User: What surface of the bacterial protein RlpA, a probable endolytic peptidoglycan transglycosylase, does this nanobody cover?

Target: MKQPVDWSTFRQEGEASWYGPDFHGKTTANGERYNMLRLTAAHQQLPFNTLVKVTNLYNGRAATVRINDRGPFLKGRILDLSYAAAKALGANGPGVIRVQIEVVGKALPRKAALVKARPS

Starting nanobody: QVKLQESGGGLVQPGESLTLSCAVSVRTLNLLAIGWYRQAPGKQREMVASIIDGGPNYYLDSVKGRFTVSRDNTKNTVKLQMNSLKPEDTAIYYCNATEAVPTKTTDYWGQGTQVTVSS

The two are predicted to dock like this:
Amino acid sequence: MKQPVDWSTFRQEGEASWYGPDFHGKTTANGERYNMLRLTAAHQQLPFNTLVKVTNLYNGRAATVRINDRGPFLKGRILDLSYAAAKALGANGPGVIRVQIEVVGKALPRKAALVKARPS
Amino acid sequence: QVKLQESGGGLVQPGESLTLSCAVSVRTLNLLAIGWYRQAPGKQREMVASIIDGGPNYYLDSVKGRFTVSRDNTKNTVKLQMNSLKPEDTAIYYCNATEAVPTKTTDYWGQGTQVTVSS
């Protein structure tokens, strides 16, 4: 029997890569446009707008990203980072980095927050 | 604090060229990107060309091969060379700098300069 998933204690370790520059402006799985200069990421299962602390296990640098997309769908690969997030983590050049991720909160969608926060 | 001021806009005929300049005033730290956005009437602002820290420059598909972004650090300016201008390039062009820290990114915007390509 499935129980509601409590993401608040979710932790995962695996490989992360990042979007190429040609993806800027493309629509993500949650309906946003991908902005390479924002701290966002793709994950297979975490709810959209989950805030995730990502730690680069090679250098110890960390950044917080918001989940706004789905994927990656390759074994061992757990996260695709925005360009800004990859830079914040010190990911240089082509390839992947090894990361630990942990949920640290949830952000409200900007448009949804404006509509839902001010009902009349 | 980062201040940006654009210049070089104007009215031109199709096929002509313009060079936009952005004076970048002090305290430039940890810039992730610096470059140009545009907004045409009734449309959303879009990134046109940006110098990306540690990566190749970004160009919007519709301007590739026609526009070139460059930076002159000796004069603290960022330039957009716009060649082969078309009526659809008509917009207000904004200089933008993006600063990143581990938990957020912050944008700094200029006031904008109008570019009009007659139809």
């Amino acid at each position: 029997m499935k129980q509601p998933v409590d993401w608040s204690t979710f932790r995962q370790e695996g490989e992360a890569s990042w979007y190429g520059p040609d993806f800027h402006g493309k629509t993500t799985a949650n309906g946003e446009r991908y902005n390479m200069l924002r701290l966002t990421a793709a994950h297979q299962q975490l709810p959209f707008n989950t805030l995730v602390k990502v730690t680069n296990l090679y250098n110890g640098r960390a950044a917080t990203v918001r989940i706004n997309d789905r994927g990656p769908f390759l074994k061992g690969r757990i996260l695709d980072l925005s360009y800004a997030a990859a830079k914040a983590l010190g990911a240089n050049g082509p390839g992947v980095i090894r990361v630990q991720i942990e949920v640290v909160g949830k952000a409200l969608p900007r448009k949804a927050a404006l509509v839902k926060a001010r009902p009349s | 604090q980062v201040k940006l001021q654009e210049s070089g806009g104007g009215l031109v005929q199709p096929g002509e060229s313009l060079t936009l300049s952005c004076a970048v005033s002090v305290r430039t730290l940890n810039l992730l990107a610096i470059g140009w956005y545009r907004q045409a009437p009734g449309k959303q602002r879009e990134m046109v060309a940006s110098i990306i820290d540690g990566g190749p420059n970004y160009y919007l598909d519709s301007v590739k091969g026609r526009f070139t972004v460059s930076r002159d650090n000796t004069k603290n300016t960022v330039k957009l060379q716009m060649n082969s201008l078309k009526p659809e390039d008509t917009a207000i062009y904004y200089c933008n700098a993006t600063e990143a820290v581990p938990t957020k990114t912050t944008d700094y915007w200029g006031q904008g300069t109008q570019v009009t390509v007659s139809s």

Advisor: It covers a patch of target helices (Pro21, Asp22, Tyr83, Ala84, Lys87, Ala88), loops (His24 and Met36 through Leu39) and strand (Ala62 through Thr64), mixing nonpolar side chains with a few charges. Residues are numbered sequentially along each chain, without an antibody scheme. All structures and binding effects here come from computation, and none is an experimental finding.

User: Each variant is compared with the best design so far, the parent sequence. What does glycine in place of the binder's Pro56 do?

Advisor: The variant scores level with the parent sequence, which stays. Neither residue makes steady contact with the target from this CDR2 position.

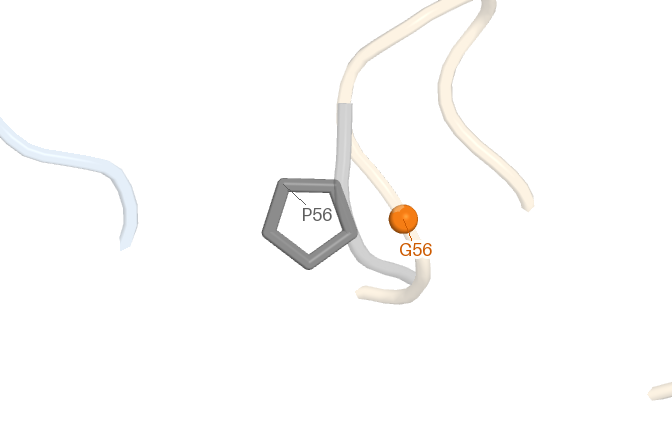
Glycine in place of Pro56, with no target residue near enough to draw; close-ups show old side chains gray, new ones orange and target residues blue. Only one of the repeated predictions is pictured each time, with dashes for its possible hydrogen bonds; only those that persist from model to model count as bonds in the text.

User: What about phenylalanine in place of Leu32, with glutamate in place of Asp107?

Advisor: Predicted affinity decreases, so both are dropped. Leu32 in CDR1 rests against the target's Tyr83, Ala84 and Lys87, while Asp107 in CDR3 forms a salt bridge with its Arg38. The variant has no reliable pose, and either the bulkier ring or the longer acid could be responsible.

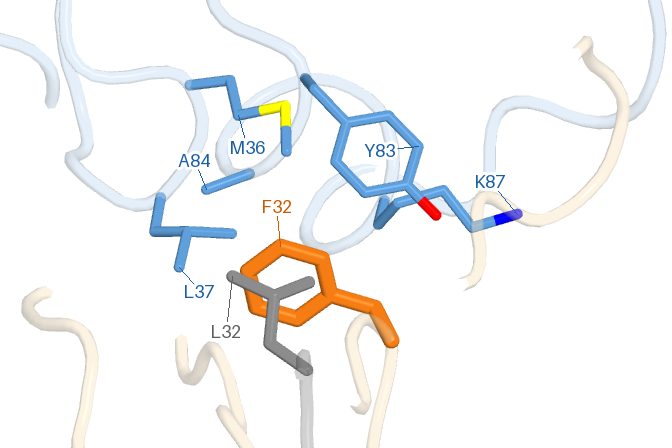
Phenylalanine in place of Leu32, near target Tyr83, Ala84 and Lys87.

User: And leucine in place of Tyr58?

Advisor: It scores far below the parent sequence. Tyr58 in CDR2 lies against the target's His24 and Met36, and with leucine the complex cannot be modelled confidently. Histidine and methionine both pair well with aromatic rings, which may be what leucine lacks.

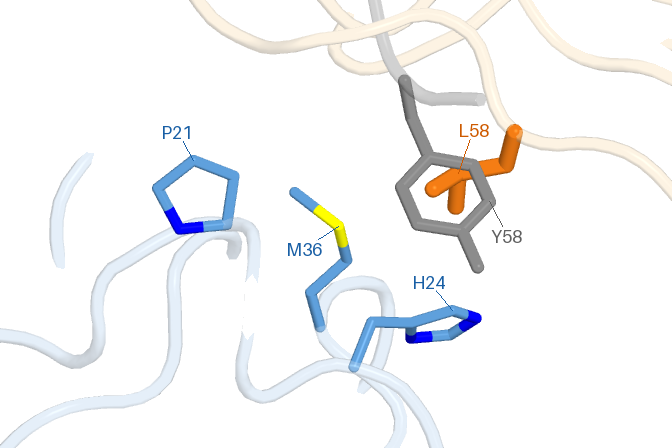
Leucine in place of Tyr58, near target Pro21, His24 and Met36.

User: How does isoleucine in place of Tyr58 compare?

Advisor: It comes out far behind in the prediction too, with no dependable pose. Nonpolar character alone seems insufficient at this position.

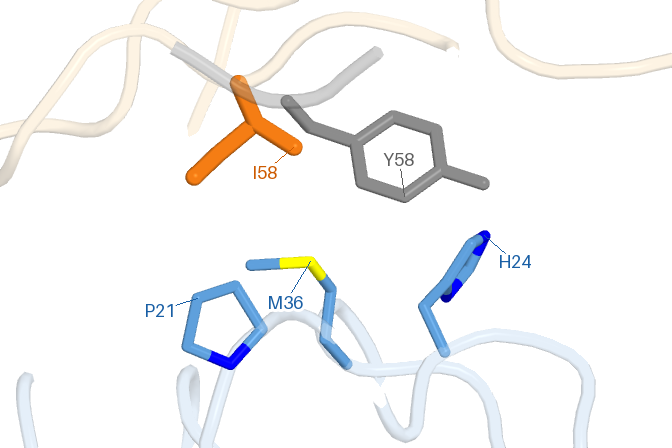
Isoleucine in place of Tyr58, near target Pro21, His24 and Met36.

User: And arginine in place of Tyr58?

Advisor: Predicted affinity decreases sharply, and the binder's placement is uncertain. Arginine has reach and a flat tip, but being charged and flexible, it probably imitates the ring poorly. Tyr58 stays.

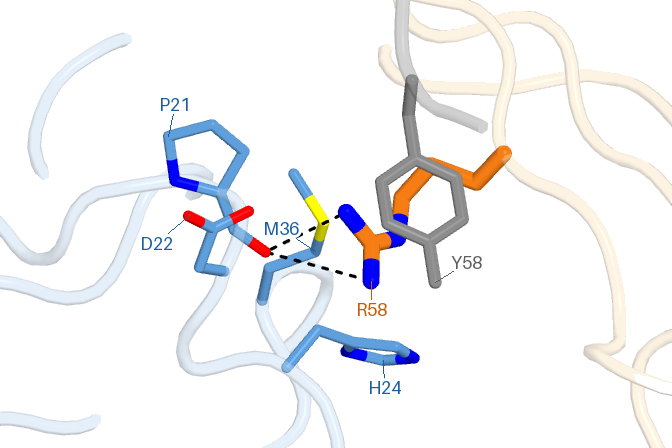
Arginine in place of Tyr58, near target Pro21, Asp22, His24 and Met36.

User: What about methionine in place of Leu32, with aspartate in place of Gly54?

Advisor: The prediction is about even, and neither is kept. Met32 retains leucine's contacts, reaches the target's Leu37 and adds a backbone hydrogen bond with Tyr83. In CDR2, Gly54 only grazes target Tyr83, and Asp54 brushes Lys87 and Asn92 as well. The extra contacts bring no evident net gain.

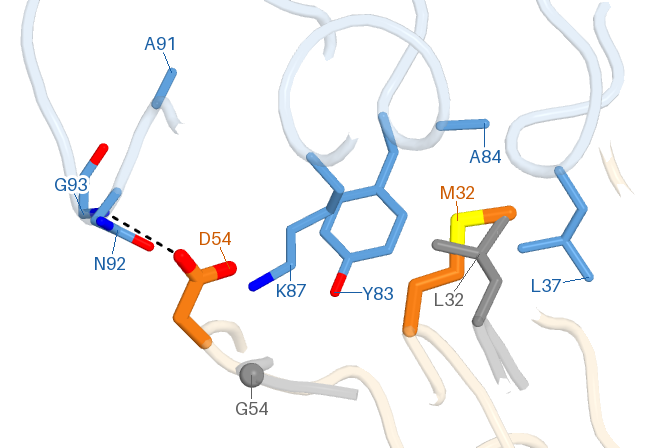
Methionine in place of Leu32 and aspartate in place of Gly54, near target Leu37, Tyr83, Lys87 and Asn92.

User: What follows from aspartate in place of Thr98?

Advisor: The variant scores far below the parent sequence and is discarded. Thr98 in CDR3 sits against the target's Leu37, whereas aspartate yields no trustworthy pose. Burying a charge against leucine is probably costly, even with target Arg38 nearby.

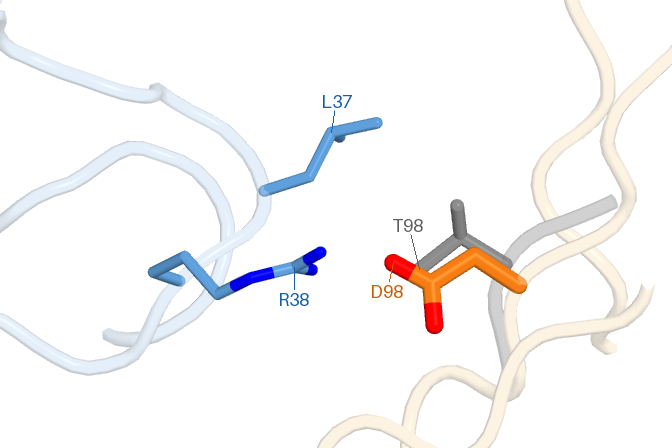
Aspartate in place of Thr98, overlaid on the parent pose near target Leu37 and Arg38.

User: Suppose leucine in place of Tyr58 comes with phenylalanine in place of Asp107?

Advisor: The pair comes out far behind in the prediction, with no settled pose, and is dropped. It removes both the ring against target His24 and Met36 and the charge paired with Arg38. Leu58 alone already does comparable damage, so the effect of Phe107 is unclear.

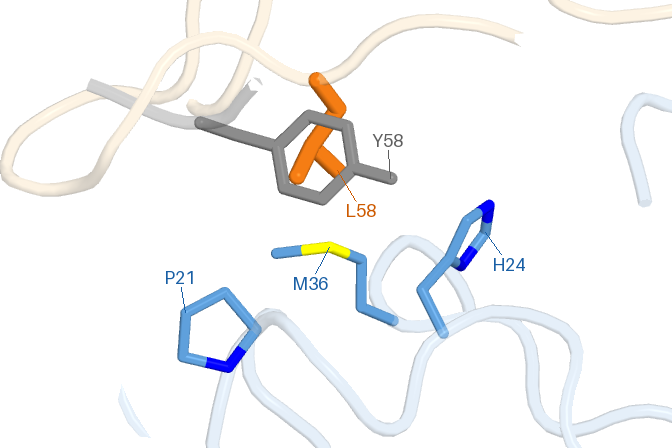
Leucine in place of Tyr58, from the paired variant, near target Pro21, His24 and Met36.

User: What about valine in place of Ala100?

Advisor: Predicted affinity increases greatly, and this becomes the parent sequence. Ala100 in CDR3 has no steady partner, but valine reaches the target's Ala84. Its extra methyl groups plausibly fill a nonpolar gap beside the helix, outweighing the loss of contact between binder Tyr58 and target Met36.

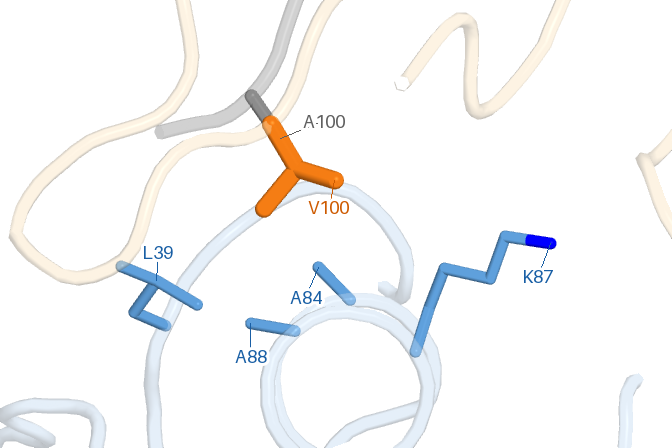
Valine in place of Ala100, near target Leu39, Ala84, Lys87 and Ala88.

User: And arginine in place of Thr105?

Advisor: It scores far below the new parent sequence and is set aside. Thr105 in CDR3 nestles against the target's Leu37 and hydrogen-bonds to that residue's backbone and to Arg38. The variant cannot be placed reliably, perhaps because a long positive side chain crowds this spot and repels Arg38.

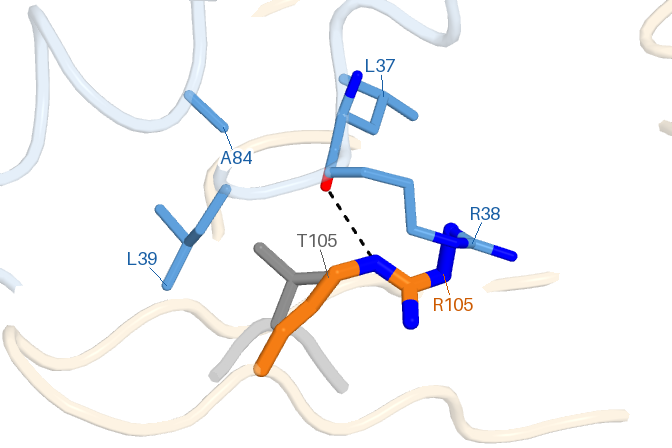
Arginine in place of Thr105, near target Leu37, Arg38, Leu39 and Ala84.

User: How does asparagine in place of Tyr58 fare?

Advisor: Far behind in the prediction, so tyrosine remains. Here the ring rests on the target's His24, and asparagine leaves the pose unresolved. A short polar amide presumably cannot supply the same broad surface.

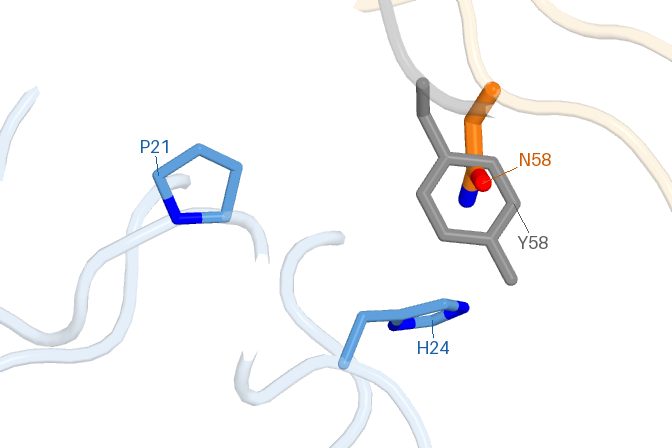
Asparagine in place of Tyr58, near target Pro21 and His24.

User: What about tryptophan in place of Gly55?

Advisor: Predicted affinity is essentially unchanged, and glycine stays. Gly55 in CDR2 skims the target's Tyr83, while tryptophan lies against Gly20, Pro21 and Tyr83. Binder Leu32 also gains a backbone hydrogen bond with that tyrosine. There is apparently room for a large ring, but the contacts do not explain why it brings no benefit.

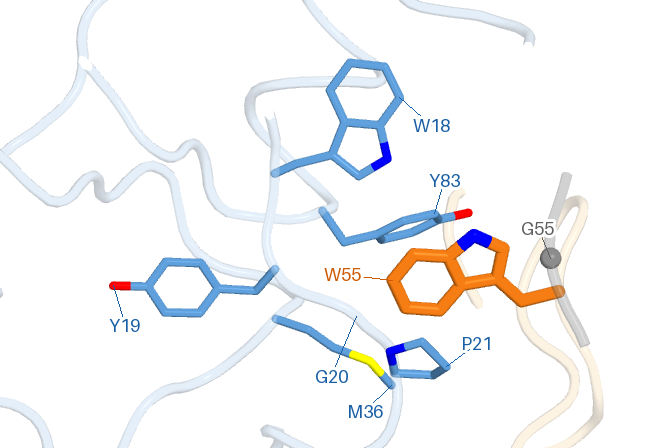
Tryptophan in place of Gly55, near target Gly20, Pro21 and Tyr83.

User: And phenylalanine in place of Leu29, with leucine in place of Ile52?

Advisor: This variant scores above the parent sequence and replaces it. Position 29 in CDR1 has no steady target contact before or after. In CDR2, Leu52 keeps isoleucine's contacts with target Met36 and Tyr83 and adds Pro21. Elsewhere, backbone hydrogen bonds appear between binder Leu32 and target Tyr83 and between binder Asp53 and target Lys87, and binder Tyr58 regains Met36. Leucine's different branching may fit better, but neither substitution is tested alone.

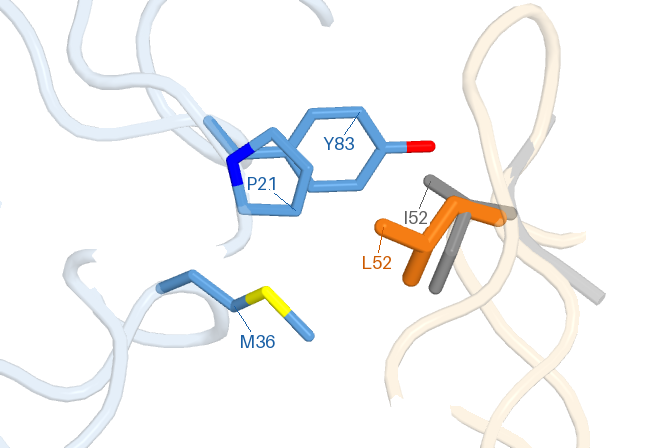
Leucine in place of Ile52, near target Pro21, Met36 and Tyr83.

User: What does arginine in place of Pro56 do?

Advisor: It comes out even in the prediction and is not kept. Pro56 now touches the target's Pro21, as does arginine, although the backbone hydrogen bond between binder Asp53 and target Lys87 disappears. Arginine gains no salt bridge with nearby target Asp22.

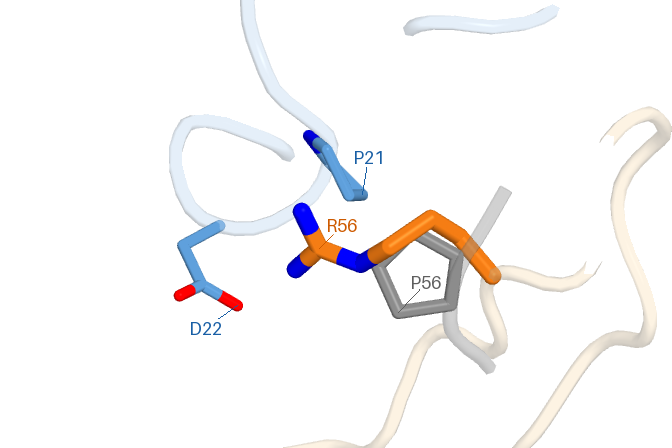
Arginine in place of Pro56, near target Pro21 and Asp22.

User: And glycine in place of Pro56 in this parent sequence?

Advisor: The two score about the same, and proline stays. Glycine gives up the contact with target Pro21, which suggests that it contributes little from this position.

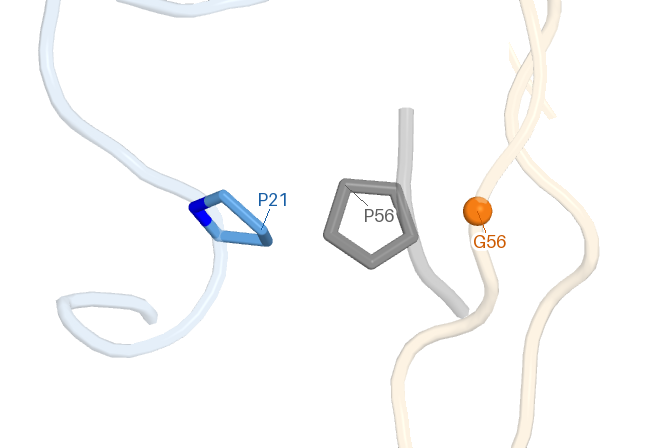
Glycine in place of Pro56, near target Pro21.

User: What about isoleucine in place of Ala33?

Advisor: The variant comes out ahead in the prediction and is carried forward. Ala33 in CDR1 touches only the target's Leu37, whereas isoleucine spans Leu37, Tyr83 and Ala84, probably filling nonpolar space between loop and helix. Binder Thr105 gains contact with target Leu39. Meanwhile, binder Leu32 loses its packing against Leu37 and Tyr83 and its hydrogen bond to the latter, so Ile33 seems to take over part of its role.

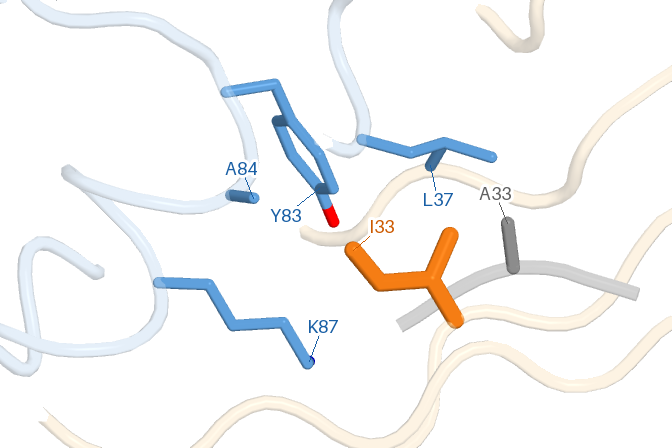
Isoleucine in place of Ala33, near target Leu37, Tyr83, Ala84 and Lys87.

User: How does asparagine in place of Tyr58 do in this setting?

Advisor: Predicted affinity again decreases steeply, and tyrosine is retained. The ring now covers the target's Pro21, His24 and Met36, and no convincing pose emerges without it. The gains elsewhere apparently cannot compensate.

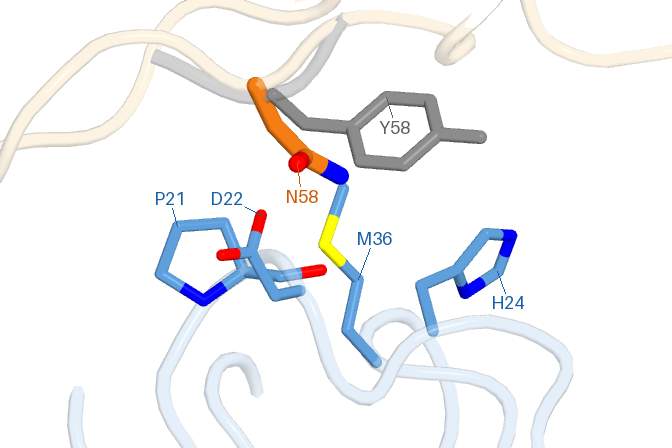
Asparagine in place of Tyr58, overlaid on the parent pose near target Pro21, His24 and Met36.

User: And tyrosine in place of Ser50?

Advisor: It scores on a par with the parent sequence, which stands. Ser50 in CDR2 hardly reaches the target's Met36. Tyrosine presses against Met36 and Leu37, but binder Thr98 loses its own contact with Leu37, so the changes may cancel.

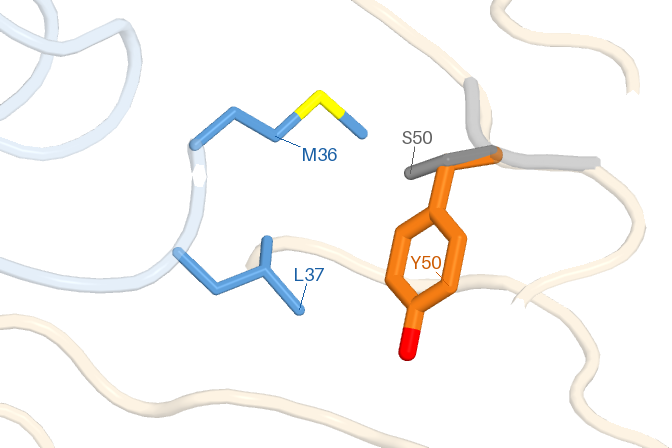
Tyrosine in place of Ser50, near target Met36 and Leu37.

User: What about lysine in place of Leu52?

Advisor: It falls far behind in the prediction and is dropped. Leu52 sits among the target's Pro21, Met36 and Tyr83, and lysine gives no reliable pose. A charge is probably unwelcome in these largely nonpolar surroundings, which accept both isoleucine and leucine.

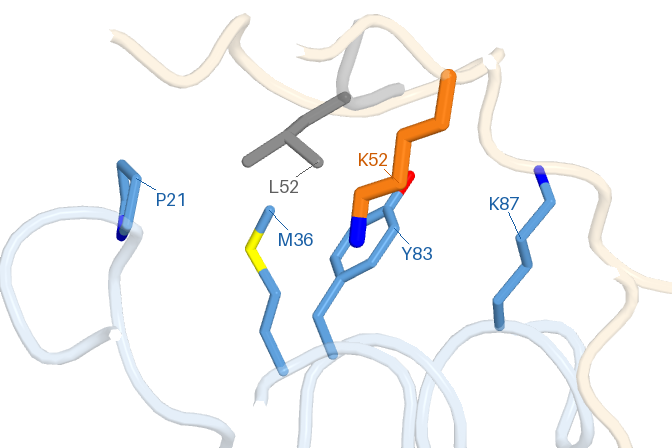
Lysine in place of Leu52, overlaid on the parent pose near target Pro21, Met36, Tyr83 and Lys87.

User: Which design is best overall?

Advisor: The one carrying Phe29, Ile33, Leu52 and Val100. It scores far above the starting nanobody, and its interface is modelled with confidence.

Final sequence: QVKLQESGGGLVQPGESLTLSCAVSVRTFNLLIIGWYRQAPGKQREMVASILDGGPNYYLDSVKGRFTVSRDNTKNTVKLQMNSLKPEDTAIYYCNATEVVPTKTTDYWGQGTQVTVSS

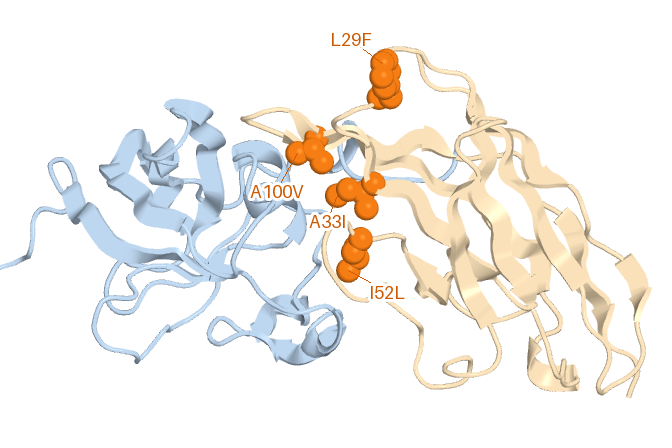
The final complex, with the target pale blue, the binder pale orange and side chains that differ from the start as orange spheres.

User: What does this target want from a binder?

Advisor: The predictions favor branched nonpolar side chains on its nonpolar patches: binder Val100 against target Ala84 and Ala88, Ile33 against Leu37, Tyr83 and Ala84, and Leu52 against Pro21, Met36 and Tyr83. They strongly favor keeping the ring of binder Tyr58 over target Pro21, His24 and Met36. Small, uncharged threonines suit binder positions 98 and 105 beside target Leu37, with Thr105 supplying hydrogen bonds.

The model also retains salt bridges from binder Asp53, Lys64 and Asp107 to target Lys87, Asp22 and Arg38, respectively. Binder Pro102 makes a backbone hydrogen bond with target Thr64, and framework Met47 rests against target His24, Met36 and Leu37. None of these binder residues is varied alone, so their individual worth is uncertain.

The predictions argue against lysine at binder position 52, aspartate at 98, arginine at 105 and nonaromatic residues at 58. Extra bulk at 50, 55 or 56 is tolerated but brings no predicted gain.